User: An arginine near the end of a target helix hydrogen-bonds to the first helix of my 72-residue minibinder. The target is the LOB domain of Arabidopsis thaliana LOB domain-containing protein 4.

Target: SPCAACKLLRRRCAQDCVFSPYFPADEPQKFANVHRVFGASNVNKMLQELPIHQRGDAVSSMVYEANARVRDPVYGCVGAISSLQQQIDVLQAQLALAQAEV

Starting binder: MSISEIEREIERLIQKRRFLILAGLESTLHQKIPSKEQKKKYFKNELDVMLFPLSEDELEEFADIIEEIKKM

The predicted pose of the binder on its target:
């Protein structure tokens, strides 16, 4: 049966569908939110520009941003971007300490 | 965590953050808003908010998409 993306787009879901691995038919809201925020052609373009092994993380980020925009139309994922930078800073400090003790 | 484990986690978080920046910029560029007046207002505020956390290097890395957003 067609993945959530192809079902919403009313098209045949081919074996090599770019959306199928990430947008299963039993999670229709997942693609619906992403489609509303980004548009299907932009999602396809973004995924096609990435190596296959990075596409899963890219989809996770797009899903996160789409859901964040529903909750906070002004800030979207800005808070998450800042929080990730803070986490990176903490780990970089831990790395520096670990390297100094060797 | 070992040094190697810390290094891998840093790399993972850096990549995750990079993908969120790209997603945020792409959503800003292609946001579907019902009216042109609301689009202009929302877009101006959105770009300022999105660019706030970006470093100088990130502003340069994403300069093309940021330029495209400014042309809207």
């Amino acid at each position: 049966s067609p993945c959530a993306a192809c079902k919403l787009l009313r098209r045949r879901c081919a074996q090599d569908c770019v959306f199928s691995p990430y947008f299963p038919a039993d999670e229709p809201q997942k693609f619906a939110n992403v489609h509303r925020v980004f548009g299907a052609s932009n999602v396809n373009k973004m995924l096609q520009e990435l190596p296959i092994h990075q596409r899963g993380d890219a989809v996770s980020s797009m899903v996160y941003e789409a859901n964040a925009r529903v909750r906070d139309p002004v800030y979207g994922c800005v808070g998450a971007i800042s929080s990730l930078q803070q986490q990176i800073d903490v780990l970089q400090a831990q790395l520096a300490l670990a390297q100094a003790e060797v | 965590m070992s040094i190697s484990e810390i290094e891998r986690e840093i790399e993972r978080l850096i990549q995750k953050r990079r993908f969120l920046i790209l997603a945020g910029l792409e959503s800003t560029l292609h946001q579907k808003i019902p009216s042109k007046e609301q689009k202009k207002k929302y877009f101006k505020n959105e770009l300022d908010v999105m660019l706030f956390p970006l470093s100088e290097d990130e502003l340069e890395e994403f300069a093309d998409i940021i330029e495209e957003i400014k042309k809207m």

How does the binder mutant L20W+I21M+T28P fare?

Model: Predicted binding is far weaker. All structures and outcomes here are computed, with no experimental confirmation. Each mutant is compared with the parent sequence, the best so far. Originally, these first-helix positions hold the target through L20 against its S61, Y64, C77 and I81, I21 against its I81, and T28 hydrogen-bonding to its R69. The mutant has no reliable pose. Tryptophan's bulk or proline's helix disruption could be responsible, but neither is isolated.

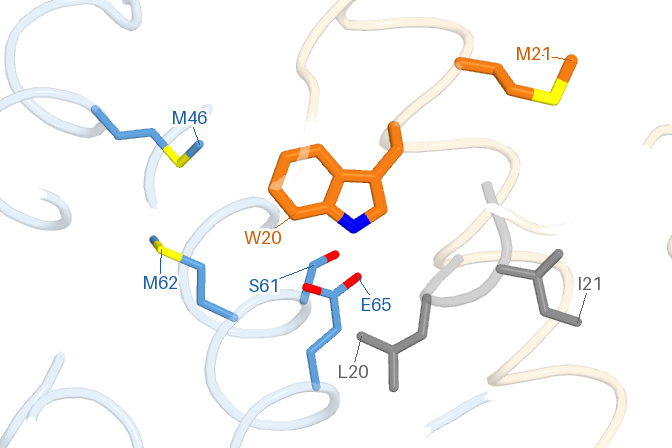
L20W+I21M near target M46, S61, M62 and E65, with the old binder overlaid on the new pose, old side chains gray, new ones orange and target residues blue. In every panel, a dashed line is a polar contact in that particular model; the text goes by what most predictions agree on, which may be fewer bonds.

User: What about I3E, where that helix begins?

Model: It is slightly superior by the score and becomes the parent sequence. Isoleucine touches target L95, A98 and Q99; glutamate keeps target L95 and hydrogen-bonds to target Q99, suggesting that this edge suits a polar tip.

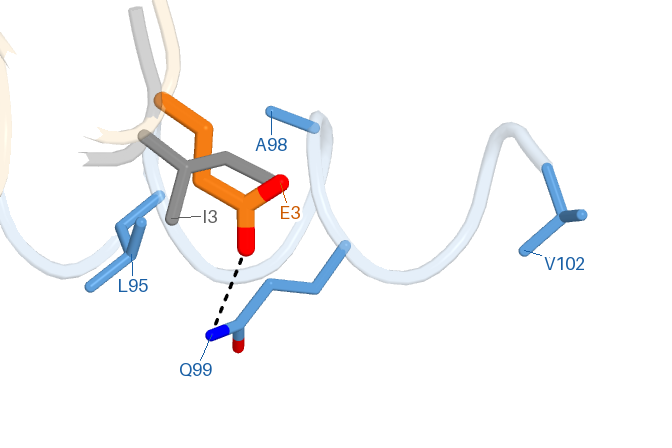
I3E beside target L95, A98 and Q99.

User: And L20I?

Model: Predicted binding is essentially unchanged, so leucine stays. Isoleucine loses target Y64 but retains target S61, C77 and I81, apparently covering enough of this largely hydrophobic patch.

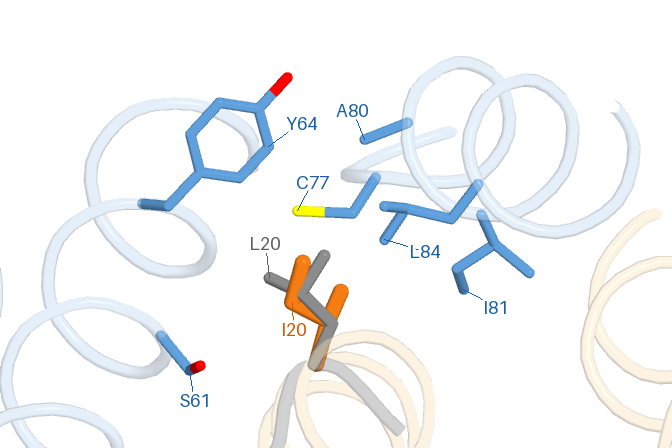
L20I among target S61, Y64, C77 and I81.

User: What does G24R do, a turn further along?

Model: It makes predicted binding much weaker. Glycine only grazes target E65, R69 and C77, and with arginine the binder cannot be placed confidently. There may be no room for a long side chain.

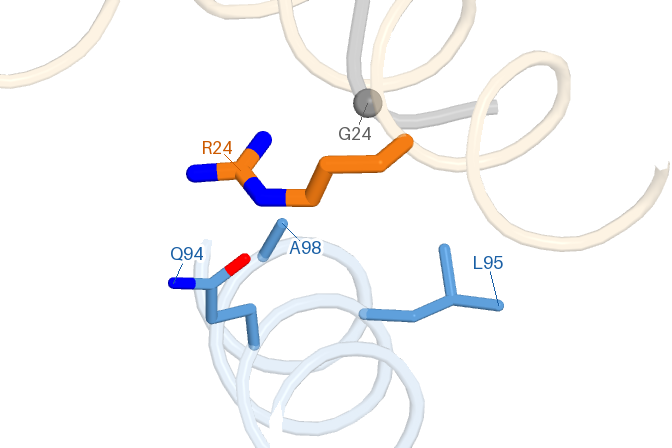
G24R near target Q94, L95 and A98, with the old binder overlaid on the new pose.

User: How about F19Y?

Model: This mutant is far inferior by the score. Phenylalanine, in the first helix, rests against target L50, Q54, D57 and A58, while tyrosine yields no dependable pose. Its added hydroxyl may be hard to accommodate.

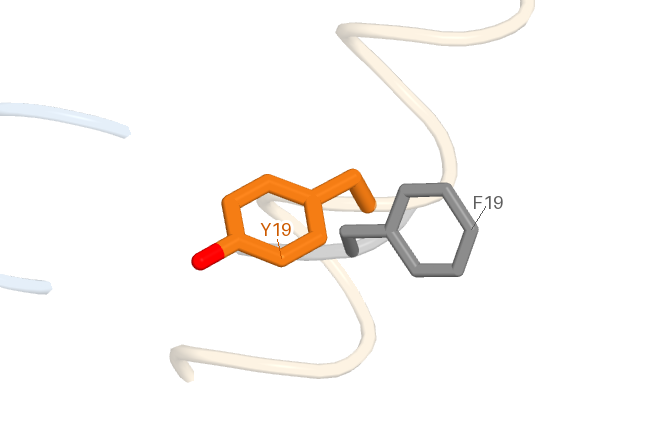
F19Y, with the old binder overlaid on the new pose.

User: And L13Y+T28E+H30T, along the same helix?

Model: Binding is predicted to be far weaker. In the parent sequence, L13 meets target Q87 and I88, T28 hydrogen-bonds to target R69, and H30 touches target N42. The mutant's placement is uncertain, and no single substitution can be blamed.

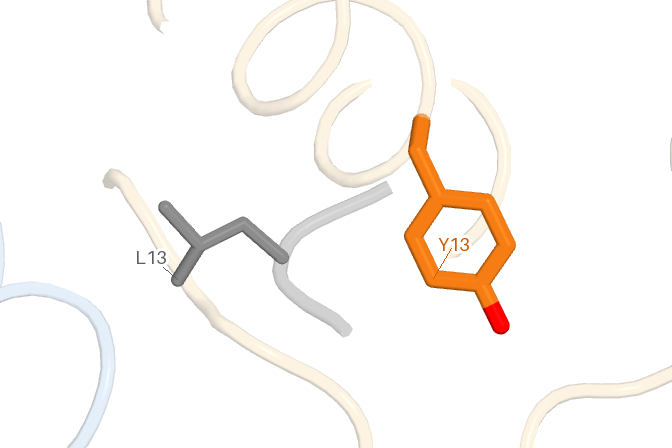
L13Y, with the old binder superimposed on the new pose.

User: What happens with E7M+K16S+S27M?

Model: Predicted binding weakens. Positions 7 and 16 still touch target L95 and L84, respectively. M27 spreads over more surface, including target V37 and A66, but gives up serine's hydrogen bonds to target E65 and R69. Depriving those charged groups of a partner is a plausible, though unisolated, cause.

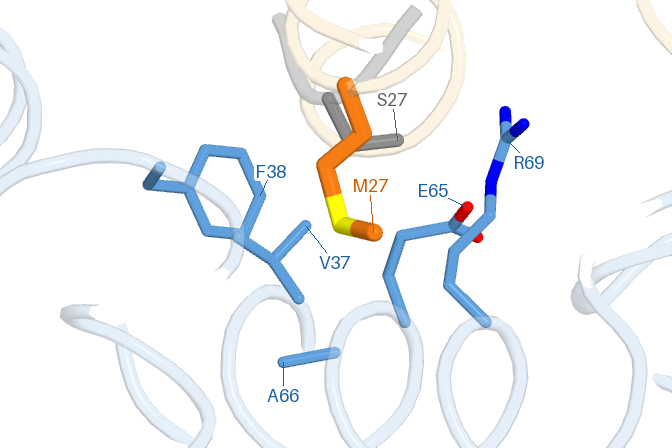
S27M among target V37, F38, E65, A66 and R69.

User: And E3V+L13V+T28Q?

Model: It is probably inferior by the score. V3 trades the hydrogen bond to target Q99 for packing, V13 shifts from target Q87 to target L84, and Q28 loses the bond to target R69. Their effects cannot be separated.

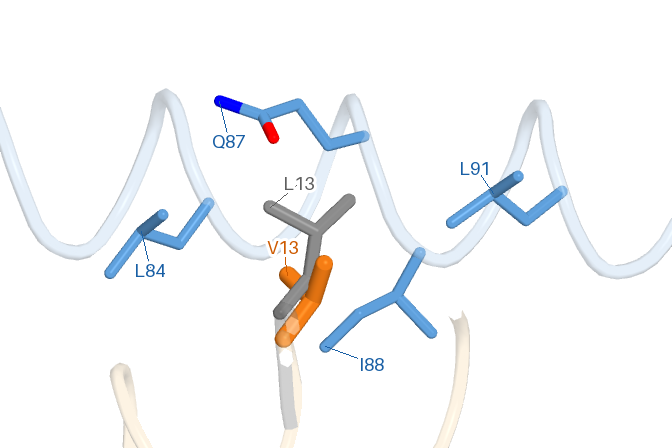
L13V beside target L84, Q87 and I88.

User: What about Q31S, in the loop after the first helix?

Model: Predicted binding is stronger, and Q31S joins I3E in the parent sequence. Glutamine only skims the target, whereas serine settles against its V37, and binder I33 and P34 reach its P73. The smaller residue may let the loop sit closer, outweighing T28's lost hydrogen bond to target R69.

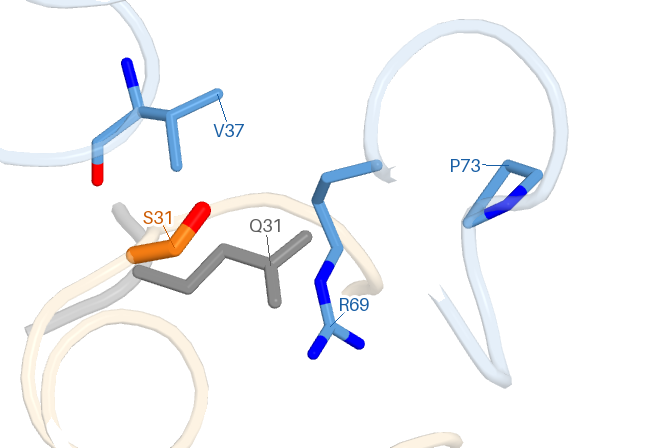
Q31S near target V37, R69 and P73.

User: How does F19L compare?

Model: It is inferior by the score. Of the ring's partners, target L50, Q54, D57 and A58, leucine keeps only the aspartate, so it seems to fill this spot less well.

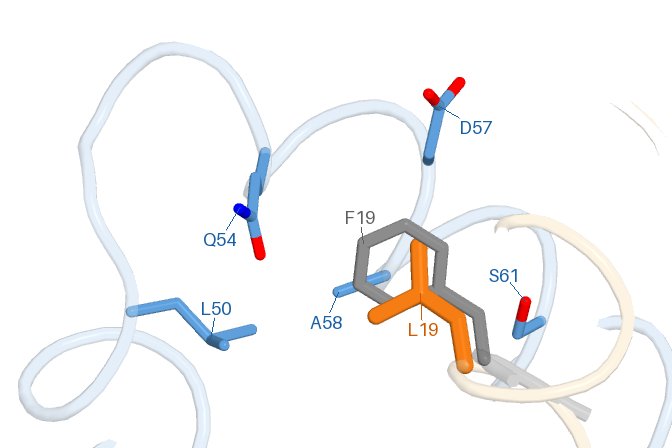
F19L beside target L50, Q54, D57 and A58.

User: And H30N, at the first helix's end?

Model: Weaker binding is predicted. Histidine lies against target N42; asparagine instead touches target F38 and hydrogen-bonds to the backbone of target V37. Binder S31 and I33 lose their respective contacts with target V37 and R36, which may cost more than the new bond provides.

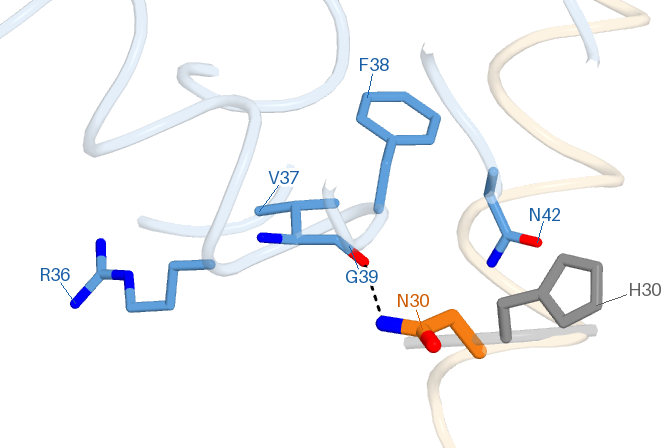
H30N among target R36, V37, F38 and N42.

User: What does I21W do?

Model: Predicted binding becomes much weaker. Both side chains touch target I81, and contacts elsewhere are both gained and lost, so they offer no clear explanation.

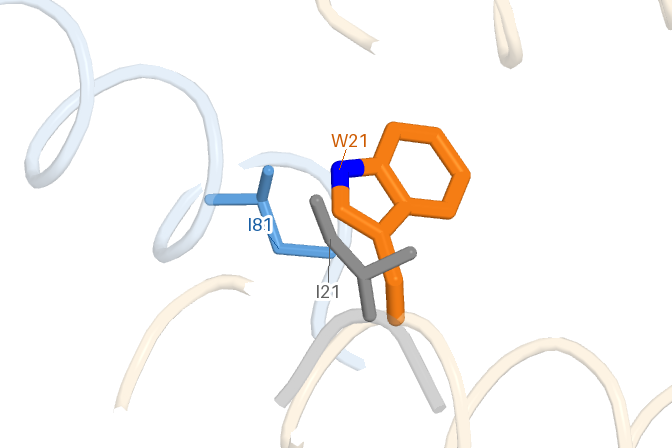
I21W beside target I81.

User: How about E46T, in the second helix?

Model: It is about level by the score and is not kept. Glutamate forms a salt bridge with target R69 and touches target V78, while threonine hardly reaches either. The bridge appears dispensable.

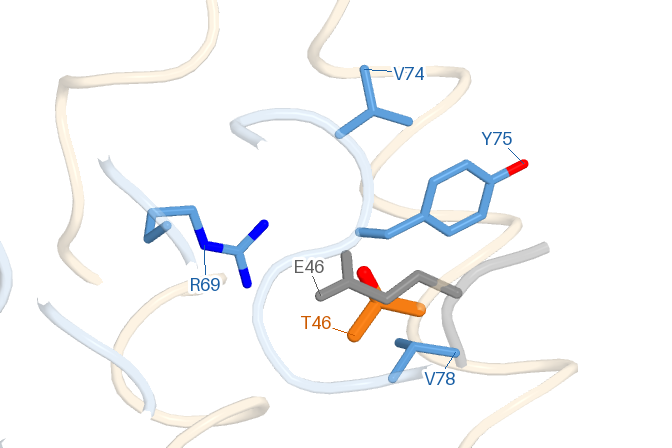
E46T near target R69, V74 and V78.

User: And A23N, in the first helix?

Model: This is far inferior by the score. Alanine nestles among target S61, M62 and E65, and asparagine leaves no trustworthy pose. The niche probably fits a methyl group but not a larger, polar amide.

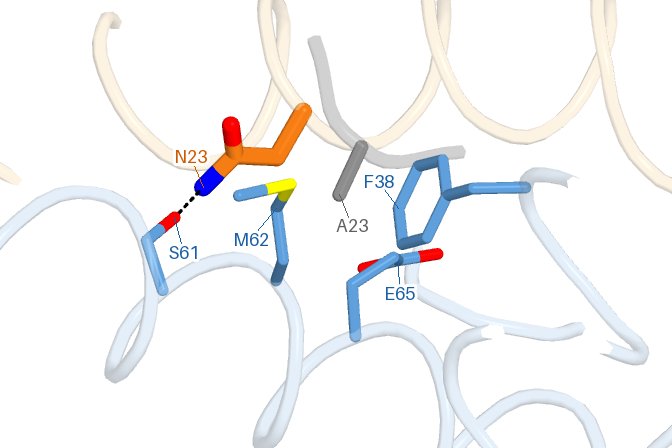
A23N among target F38, S61, M62 and E65.

User: What about F19L+P34H+E46L?

Model: Predicted binding is far stronger, and all three enter the parent sequence. In the loop, proline touches target P73 and V74; histidine keeps the former, leans on target R69 and hydrogen-bonds to its backbone, which proline cannot do. L46 gives up the salt bridge but offers target V78 a nonpolar partner. L19 retains only target D57 and A58. Since F19L alone is inferior, the gain presumably comes from the other substitutions or the combination.

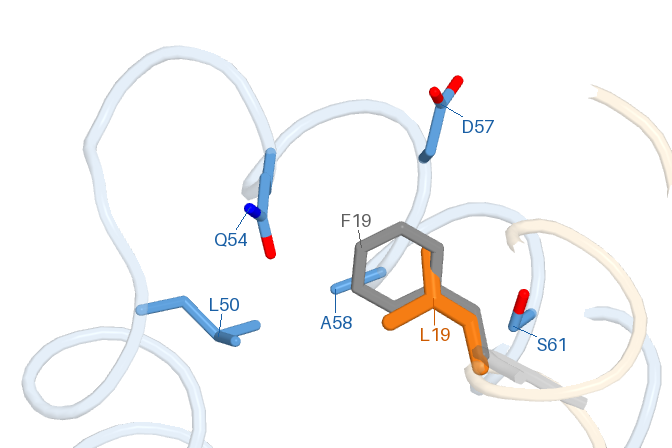
F19L near target L50, Q54, D57 and A58.

User: And L46W?

Model: The prediction is for much weaker binding. Tryptophan touches target V78 as leucine does, but binder Q15 and H30 lose hydrogen bonds to target Q54 and N42, respectively. The large ring may shift the whole binder.

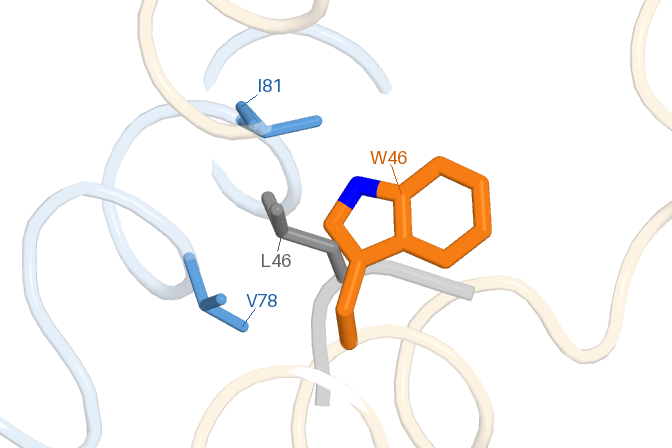
L46W beside target V78 and I81.

User: How does L19R fare?

Model: Predicted binding holds about steady, and leucine stays. Arginine loses target A58 and forms a salt bridge with target D57, perhaps offset by binder Q15 and R18 losing their hydrogen bonds to target Q54.

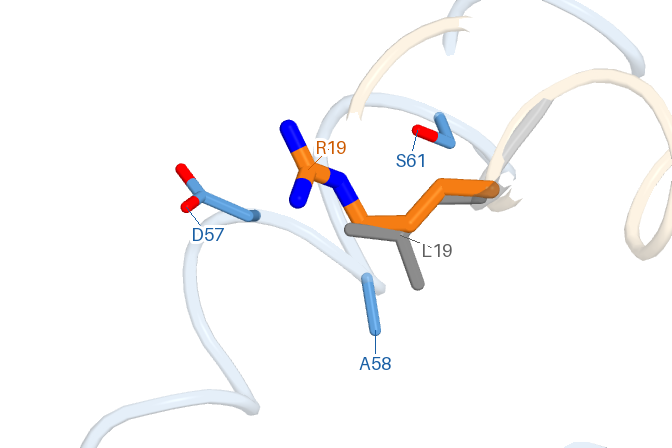
L19R near target D57, A58 and S61.

User: And I10L+G24R+L46P?

Model: It is far inferior by the score. In the parent sequence, I10 sits against target L91, Q92 and L95, G24 grazes target E65 and C77, and L46 covers target V78. The mutant has no convincing pose. G24R could suffice, given its effect alone, and proline may also distort the second helix.

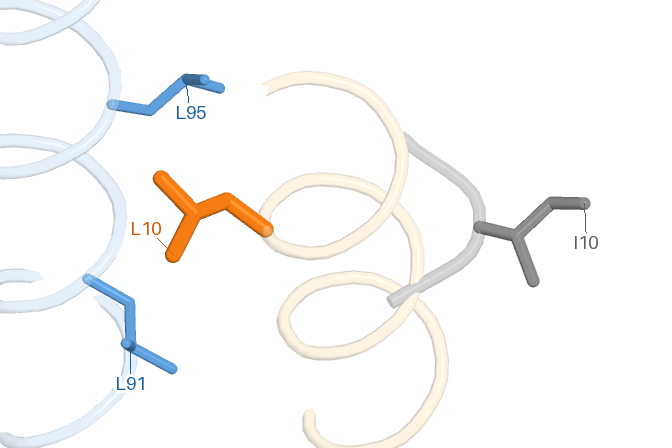
I10L near target L91 and L95, with the old binder overlaid on the new pose.

User: Which variant ranks highest, and what does this target want?

Model: I3E+F19L+Q31S+P34H+E46L leads, with far stronger predicted binding than the start.

Its sequence: MSESEIEREIERLIQKRRLLILAGLESTLHSKIHSKEQKKKYFKNLLDVMLFPLSEDELEEFADIIEEIKKM

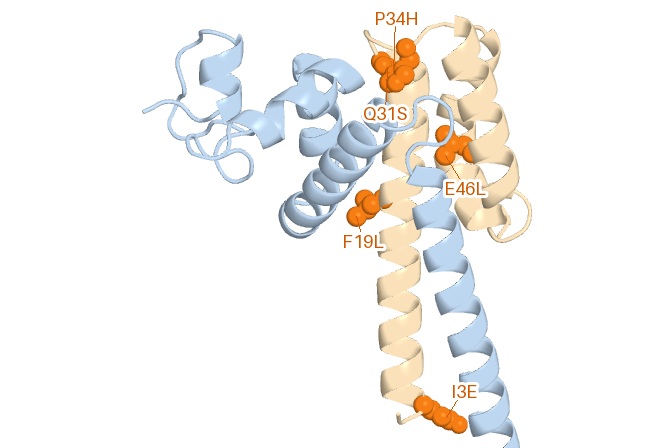
The final complex, with the target pale blue, the binder pale orange and side chains that differ from the start as orange spheres.

The predictions favor a first helix with an aliphatic face: I6, I10, L13 and I14 along target I88, L91 and L95, and L20 and I21 against target I81. Position 20 also accepts isoleucine. Near target E65 and R69, they favor small residues: A23, G24 and a hydrogen-bonding S27. Histidine is preferred to asparagine at 30, and glutamate helps slightly at 3.

In the loop, they favor a small S31 against target V37. H34 by target R69 and L46 on target V78 are supported only together with L19. At 19, phenylalanine beats leucine in isolation, while arginine matches leucine in the final background.

The predictions disfavor tyrosine at 19, tryptophan at 21 or 46, and larger side chains at 23 or 24.